A glutamate flanked by an isoleucine and a valine marks a loop on the target, a peptidase M15A C-terminal domain-containing protein. A nanobody is modelled against this loop and the neighbouring strands. All structures and binding outcomes here come from computation, and none has been measured.

Target sequence: MLITPHFTLDEMTVSQLAAREGFDNAPPLEARANLQLLCGALEQVRALFDAPIIISSGYRSERVNRLIGGASDSQHVQGLAADFTVIEVSPRETVRRISKSAVPFDQLILEFDRWVHLSVTRGTPRRQVLTMRKGSGYLAGLQ

Starting nanobody: QVQLQESGGGLVQAGGSLRLSCAASGNIFSIYPNGWYRQAPGKEREFVAAINPDDATKYADSVKGRFTISRDNAKNTVYLQMNSLKPEDTAVYYCASDFGNYWGQGTQVTVSS

Co-folded model of the target and the binder:
């Protein structure tokens, strides 16, 4: 089922952990509605790079989030965040270009130099850019 | 420095199957995404499928449900299983990795009607 032209509900709710352990990762109605807002921003990322986007994680149930060690207030639990890569663009360059664009985001994070975390909000967006590294945690800006 | 080598191409009848392999000279597929692209004569190169180190995948609409990408980290190899092949799938297939920094030389796939 398409949420937006390039993003399906299945890919936005994928969880290898849930599949391996035999439980689902189905979003409740509020999170499902939030995925619409999130995928709208992801469509703008898709257009910015004109390249396919691979979603590693979108919506996470509280159980999935807890089992992977996610923060209890994670925007993934609300359906407001995605971890992704752009197939032809490094995660660092992806963050750099999104941060300078009109793409809406609340948080934009280069995580472990391996993927991009982007979140949206229904409120006033922070447009916060962070770099996450093992050991040092979150650093301000694109480091 | 890193070399990518495609194999498994050839001539096959429509409705048939092929399995392409992309072997890397180093342990790159556990770190970087891998993608398959194809280019038919007189056409622009187009995206086919990709797999991330965490096994997340993406497929072009034209191949979804017929092609499956997979990875074997022990062999430093990414595979493209191509089922229900059509004449429109005829192309040179290229393996790429590290966000487009490394490309193989390509393998020809020809699907006869």
């Amino acid at each position: 089922m398409l949420i937006t032209p390039h993003f399906t509900l299945d890919e936005m709710t994928v969880s290898q952990l849930a599949a391996r352990e035999g439980f689902d990762n189905a979003p409740p109605l509020e999170a499902r509605a939030n995925l619409q807002l999130l995928c709208g921003a992801l469509e703008q990322v898709r257009a910015l790079f004109d390249a396919p986007i691979i979603i590693s994680s979108g919506y996470r149930s509280e159980r999935v989030n807890r089992l992977i060690g996610g923060a209890s207030d994670s925007q993934h639990v609300q359906g407001l965040a995605a971890d992704f890569t752009v197939i032809e663009v490094s995660p660092r360059e992806t963050v750099r270009r999104i941060s300078k664009s009109a793409v809406p985001f609340d948080q934009l994070i280069l995580e472990f130099d391996r993927w991009v975390h982007l979140s949206v909000t229904r409120g006033t967006p922070r447009r916060q850019v962070l770099t996450m590294r093992k050991g040092s945690g979150y650093l301000a800006g694109l480091q | 420095q890193v070399q990518l080598q495609e194999s498994g191409g050839g001539l096959v009848q429509a409705g048939g199957s092929l399995r392409l392999s992309c072997a890397a000279s180093g342990n790159i597929f556990s770190i970087y995404p891998n993608g398959w692209y194809r280019q038919a004569p007189g056409k622009e190169r187009e995206f086919v499928a990709a797999i991330n180190p965490d096994d997340a995948t993406k497929y072009a609409d034209s191949v979804k449900g017929r092609f499956t990408i997979s990875r074997d980290n022990a062999k430093n190899t990414v595979y493209l299983q191509m089922n229900s092949l059509k004449p429109e799938d005829t192309a040179v297939y290229y393996c790429a990795s590290d966000f487009g920094n490394y490309w193989g030389q390509g393998t020809q796939v020809t699907v006869s009607s």

Numbering is sequential along each chain, not by an antibody scheme. In the starting binder, framework Tyr37 hydrogen-bonds to that glutamate, target Glu88, and framework Phe47 rests on target Pro52. Each step modifies the current lead, initially this binder. Substitutions always refer to the nanobody, and target residues are labelled as such.

## Step 1: Ile31Gln/Pro33Tyr/Phe99Val

In CDR1, Ile31 grazes target Arg114 and Pro33 grazes target Ile87, while Phe99 in CDR3 lies against target Val89, Ser90 and Pro91. The variant is predicted to be far less able to bind. It has no reliable placement on the target. Losing the aromatic ring or crowding position 33 could each contribute.

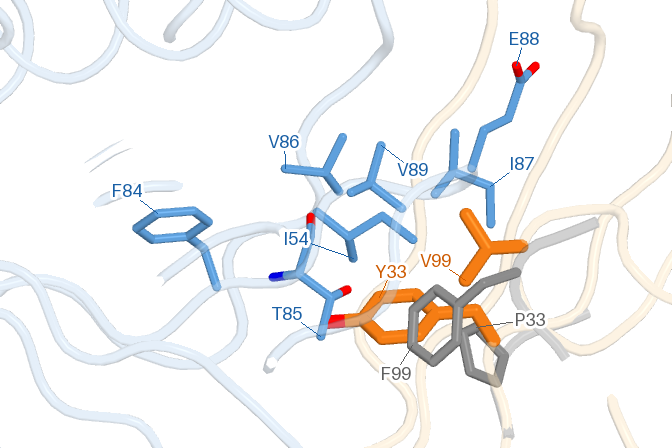
Phe99Val and Pro33Tyr are overlaid on the earlier pose near target Ile87 and Val89, with old side chains gray, new ones orange and target residues blue. Here and below, any dashes link polar atoms that lie close in one sampled model; the text counts only contacts that most of the models share.

## Step 2: Ile31Glu/Ala50Phe/Asp54Asn

Ile31 brushes target Arg114; in CDR2, Ala50 sits against target Ile87 and Asp54 hydrogen-bonds to target Ser56. The computed verdict is sharply reduced binding. No dependable complex emerges. A phenyl ring may not fit where a methyl group already meets the target, although the three changes cannot be separated.

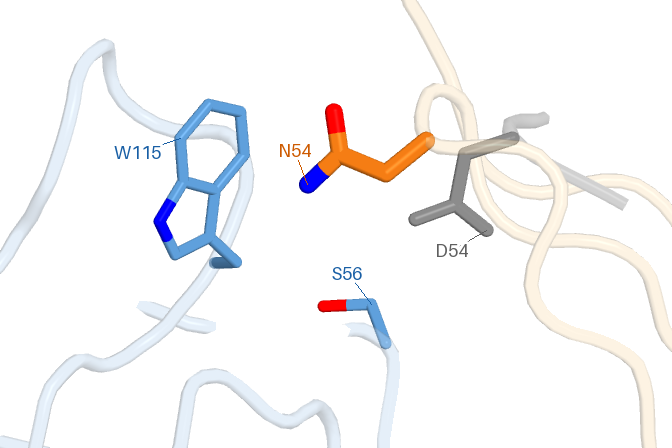
Asp54Asn is shown with target Ser56 and Trp115.

## Step 3: Asn52Gln/Asp54Glu/Asp55Asn

Asn52 in CDR2 rests on target Ile54 and hydrogen-bonds to target Thr85. Asp54 bonds to target Ser56, and Asp55 skims target Gln16. Together, the substitutions give a severely compromised predicted affinity. The binding mode becomes uncertain, perhaps because longer side chains misplace the polar groups that meet the target's strands.

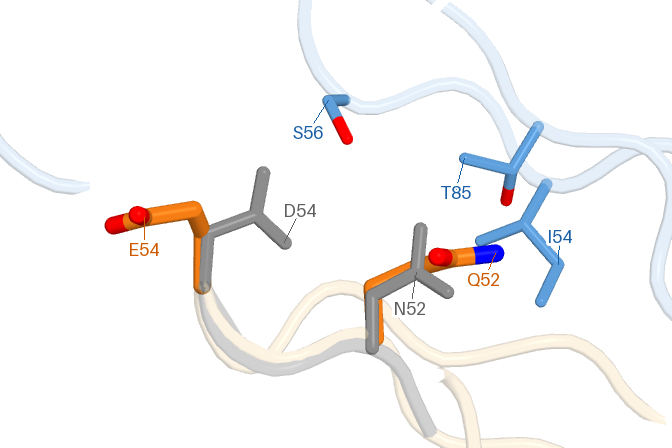
Asn52Gln and Asp54Glu are overlaid on the earlier pose beside target Ile54, Ser56 and Thr85.

## Step 4: Phe99Tyr

Phe99 covers target Val89, Ser90 and Pro91. After Phe99Tyr, the binder is expected to hold the target more tightly than the current lead does. Tyrosine keeps those contacts and also packs against target Glu88. Its hydroxyl probably extends the ring's reach along this partly polar loop, though no new hydrogen bond appears. This variant becomes the current lead.

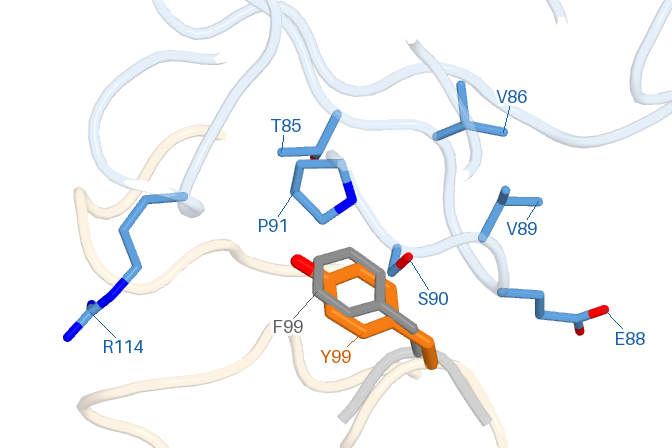
Phe99Tyr is shown with target Glu88, Val89, Ser90 and Pro91.

## Step 5: Ile31Leu/Lys58Arg/Tyr99Gly

Ile31 lightly touches target Arg114, and Tyr99 spans target Glu88 to Pro91. Lys58 in CDR2 forms a salt bridge with target Glu11 and a hydrogen bond to the backbone of target His6. Given these substitutions, the model expects greatly diminished binding. It finds no convincing pose. Arginine retains the positive charge, whereas glycine removes the entire ring and is the likelier cause.

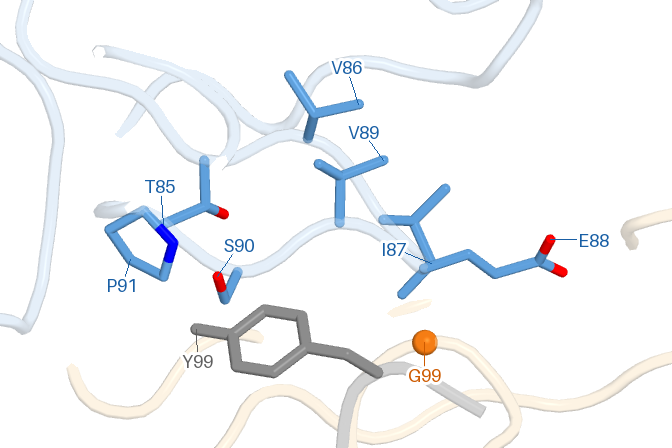
Tyr99Gly is overlaid on the earlier pose along target Thr85 to Pro91.

## Step 6: Ala50Val/Ala56His/Tyr99Leu

The CDR2 residues Ala50 and Ala56 sit against target Ile87 and Ser56, respectively, and Tyr99 lines the target's Glu88 loop. The modelled variant is much less able to bind. Its position on the target is unresolved. Both alanines gain bulk at existing contacts and leucine lacks a flat ring, so any of the three could be responsible.

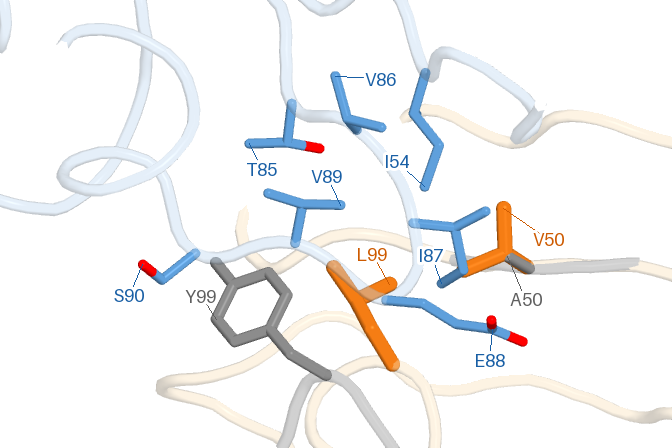
Tyr99Leu and Ala50Val are overlaid on the earlier pose near target Ile54, Ile87 and Val89.

## Step 7: Asp54Glu

Asp54 hydrogen-bonds to target Ser56. The predicted verdict is essentially unchanged binding. Glutamate only grazes target Gln16 and Ser56, and binder Asn52 loses its hydrogen bond to target Thr85. The contacts do not explain why these losses are tolerated, though the retained charge may help. The current lead keeps Asp54.

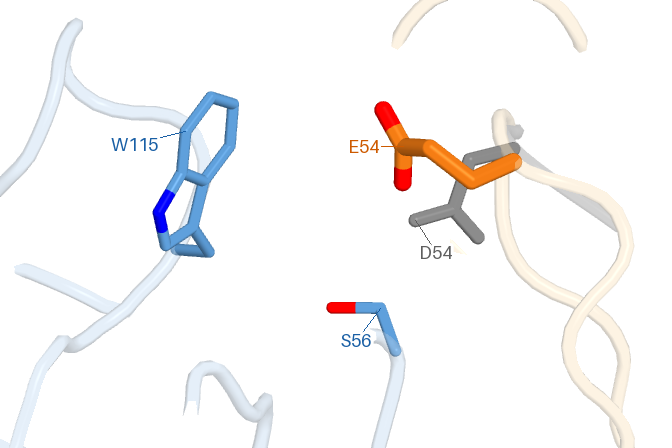
Asp54Glu is shown with target Ser56 and Trp115.

## Step 8: Asn52Thr

Asn52 lies on target Ile54 and hydrogen-bonds to target Thr85. Introduced alone, Asn52Thr gives a computed affinity that is heavily compromised. The variant cannot be placed with confidence. Threonine is polar too, but shorter and branched, and probably cannot reproduce the reach and bonding of the amide.

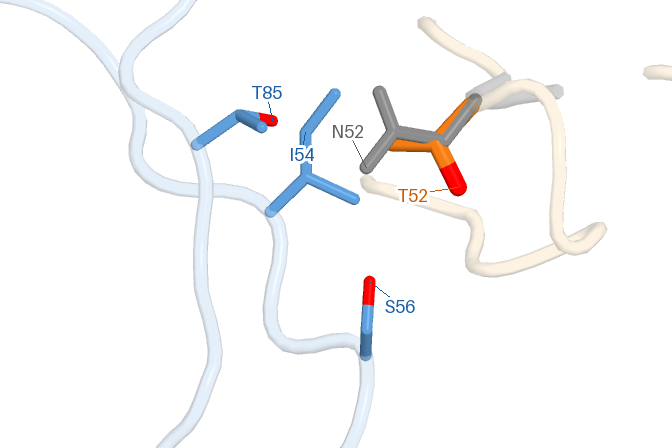
Asn52Thr is overlaid on the earlier pose beside target Ile54, Ser56 and Thr85.

## Step 9: Asp54Gly/Asp55Thr/Ala56Ile

Asp54 bonds to target Ser56, Asp55 brushes target Gln16, and Ala56 rests against target Ser56. After these substitutions, the binder is predicted to hold on far more loosely than the current lead. No clear pose remains. Removing both carboxylates while adding branched side chains may reshape CDR2, but no single cause is isolated.

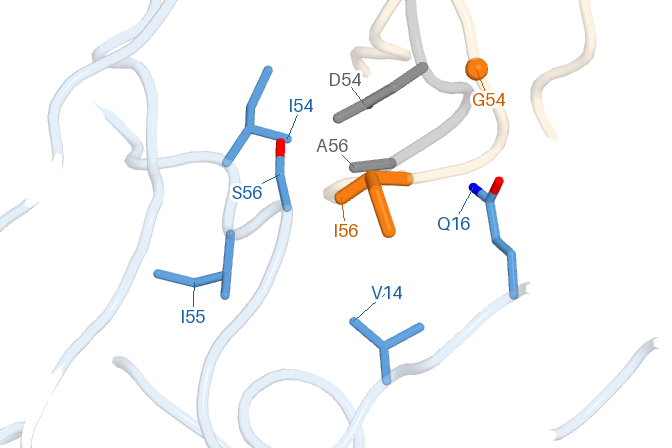
Ala56Ile and Asp54Gly are overlaid on the earlier pose near target Gln16, Ile54 and Ser56.

## Step 10: Asp54Leu

Asp54 offers its carboxylate to target Ser56. Given Asp54Leu, the model expects diminished binding. Leucine packs against target Ser56 and Trp115 but cannot hydrogen-bond through its side chain. Since glutamate also gives up that bond and is tolerated, the likelier cost is the loss of polarity or charge. The substitution is not kept.

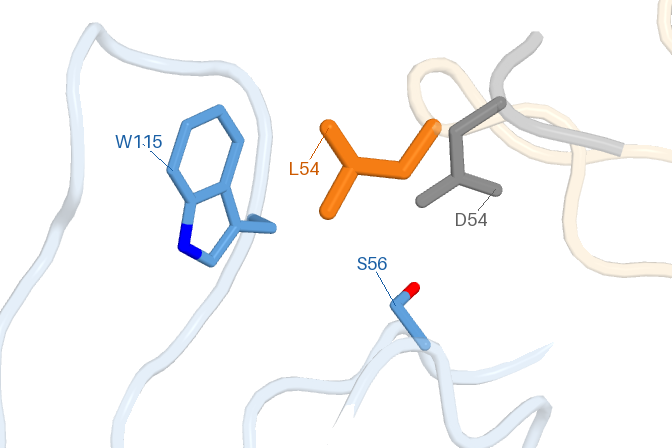
Asp54Leu is shown with target Ser56 and Trp115.

## Step 11: Ile31Leu/Ala50Gly/Asp55Ser

Ile31 and Asp55 make marginal contact with target Arg114 and Gln16, respectively, while Ala50 presses on target Ile87. The variant is predicted to be far better able to bind. Leu31 and Ser55 keep the same faint contacts, and Gly50 just touches target Ile54 and Ile87. These contacts do not account for the gain. Removing the methyl group may let the binder settle closer, but none of the three can be credited alone. All are carried into the current lead.

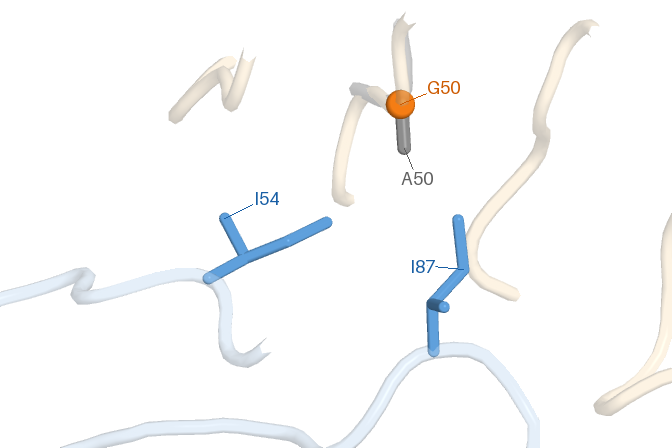
Ala50Gly is shown with target Ile54 and Ile87.

## Step 12: Tyr99Lys

Tyr99 packs along target Glu88, Val89, Ser90 and Pro91. The modelled verdict is strongly reduced binding. No trustworthy pose is found. Although lysine could in principle pair with target Glu88, a flexible charged chain seems a poor replacement for a broad ring.

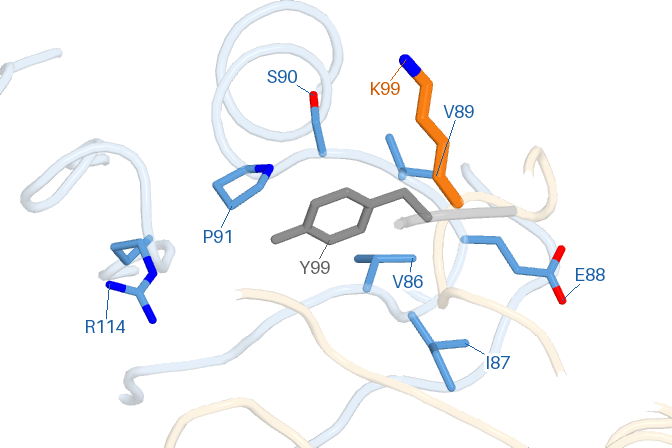
Tyr99Lys is overlaid on the earlier pose near target Glu88 to Pro91 and Arg114.

## Step 13: Pro33Gly/Asn52Asp/Asp54His

Pro33 skims target Thr85 and Ile87, and Asp54 bonds to target Ser56. Asn52 now packs on target Ile54 and Thr85 and hydrogen-bonds to target Ser56 and Thr85. The combination gives a badly compromised predicted affinity. The complex is left ill-defined. Aspartate cannot donate hydrogen bonds as the amide does, but a looser CDR1 or a bulkier position 54 could matter as well.

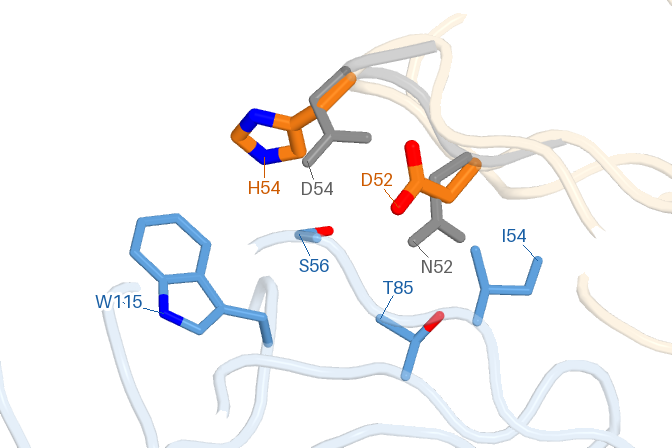
Asn52Asp and Asp54His are overlaid on the earlier pose near target Ile54, Ser56, Thr85 and Trp115.

## Step 14: Tyr99Gly

Tyr99 covers target Glu88 through Pro91. After Tyr99Gly alone, the binder is expected to grip much more loosely than the current lead. It adopts no credible pose. Removing this side chain is thus enough for a large predicted loss, probably because the ring anchors CDR3 on the target loop.

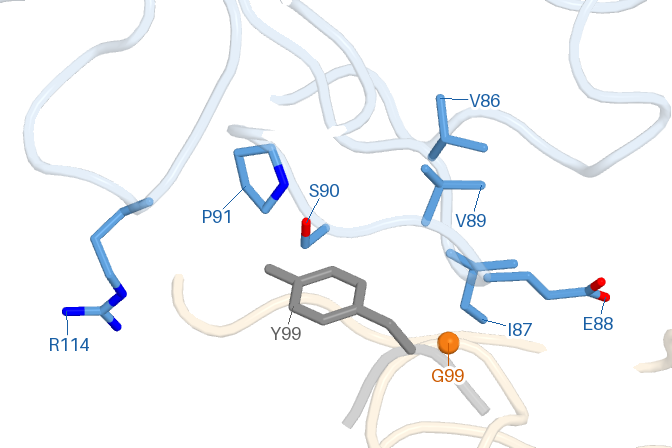
Tyr99Gly is overlaid on the earlier pose near target Glu88 to Pro91 and Arg114.

## Step 15: Gly35Ile

Gly35 in CDR1 makes glancing contact with target Ile87. Given Gly35Ile, the model expects markedly diminished binding. The variant has no well-supported placement. Glycine probably leaves room for target Ile87, which a branched side chain would obstruct.

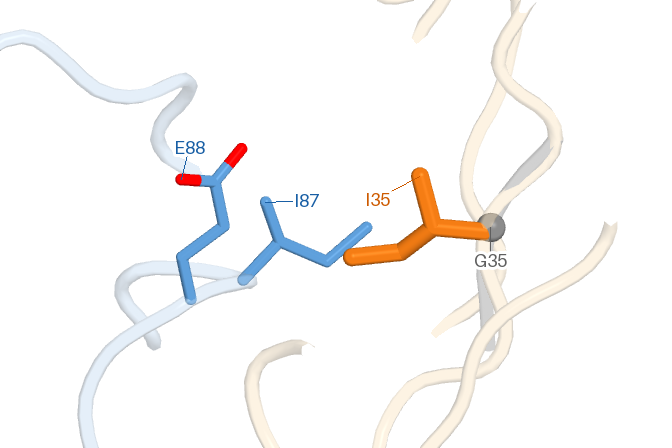
Gly35Ile is overlaid on the earlier pose beside target Ile87 and Glu88.

## Step 16: Pro33Leu

Pro33 lightly touches target Thr85 and Ile87. The Pro33Leu variant is computed to be far less able to bind. Leucine makes no consistent contact with the target, although binder Asp54 gains packing against target Ser56. So small a change in contacts hardly explains the loss; proline may matter chiefly by holding CDR1 in shape.

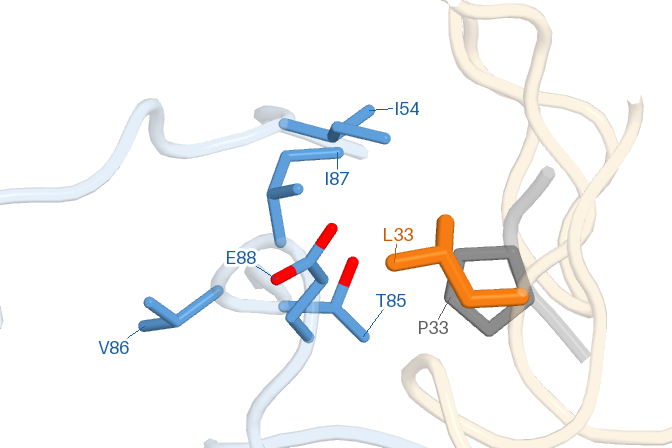
Pro33Leu is shown with target Ile54, Thr85 and Ile87.

## Step 17: Ile51Tyr/Pro53Trp/Tyr99Ser

In CDR2, Ile51 grazes target Ile54 and Pro53 has no lasting target contact, while Tyr99 lies along target Glu88 to Pro91. The predicted verdict is greatly reduced binding. The pose cannot be established. Losing the ring at position 99 may suffice, though large aromatics on both sides of Asn52 could also distort CDR2.

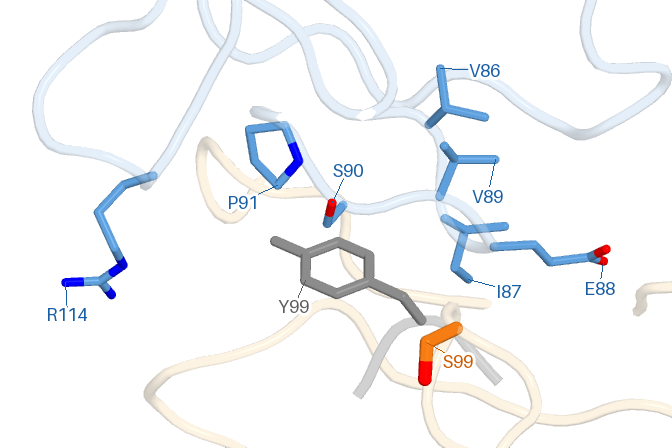
Tyr99Ser is overlaid on the earlier pose near target Glu88 to Pro91 and Arg114.

## Resulting design

The best design is the lead from step 11, carrying Ile31Leu/Ala50Gly/Asp55Ser/Phe99Tyr. It is predicted to bind far better than the starting nanobody, and its interface is modelled with moderate confidence.

Final sequence: QVQLQESGGGLVQAGGSLRLSCAASGNIFSLYPNGWYRQAPGKEREFVAGINPDSATKYADSVKGRFTISRDNAKNTVYLQMNSLKPEDTAVYYCASDYGNYWGQGTQVTVSS

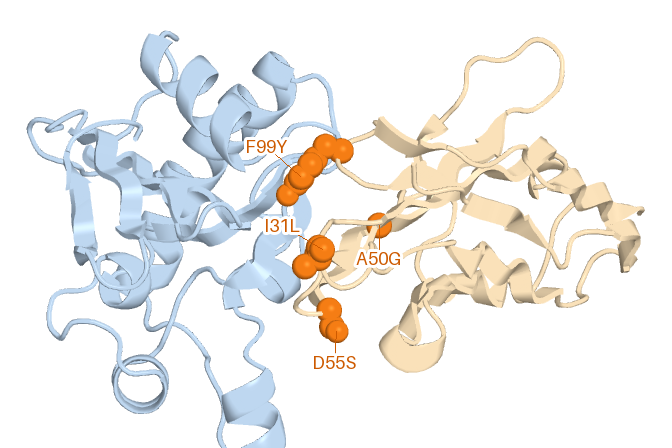
The whole final complex shows the target in pale blue, the binder in pale orange and the side chains that differ from the start as orange spheres.

## What the target wants

The predictions favor an aromatic ring at binder position 99, tyrosine over phenylalanine, against target Glu88 to Pro91. They favor asparagine at 52, bonding to target Ser56 and Thr85, and an acidic side chain at 54 over leucine. Around target Ile87 they favor compact residues: Pro33, Gly35 and Gly50, the last supported only in combination with Leu31 and Ser55.

The interface also rests on binder Tyr37 bonding to target Glu88, Phe47 packing on target Pro52 and Ile87, and Lys58 engaging target His6, Glu11 and Ile53. None of these is varied alone, so their requirements remain untested.

The predictions argue against losing the ring at 99, replacing the amide at 52, making 54 hydrophobic, or adding bulk opposite target Ile87.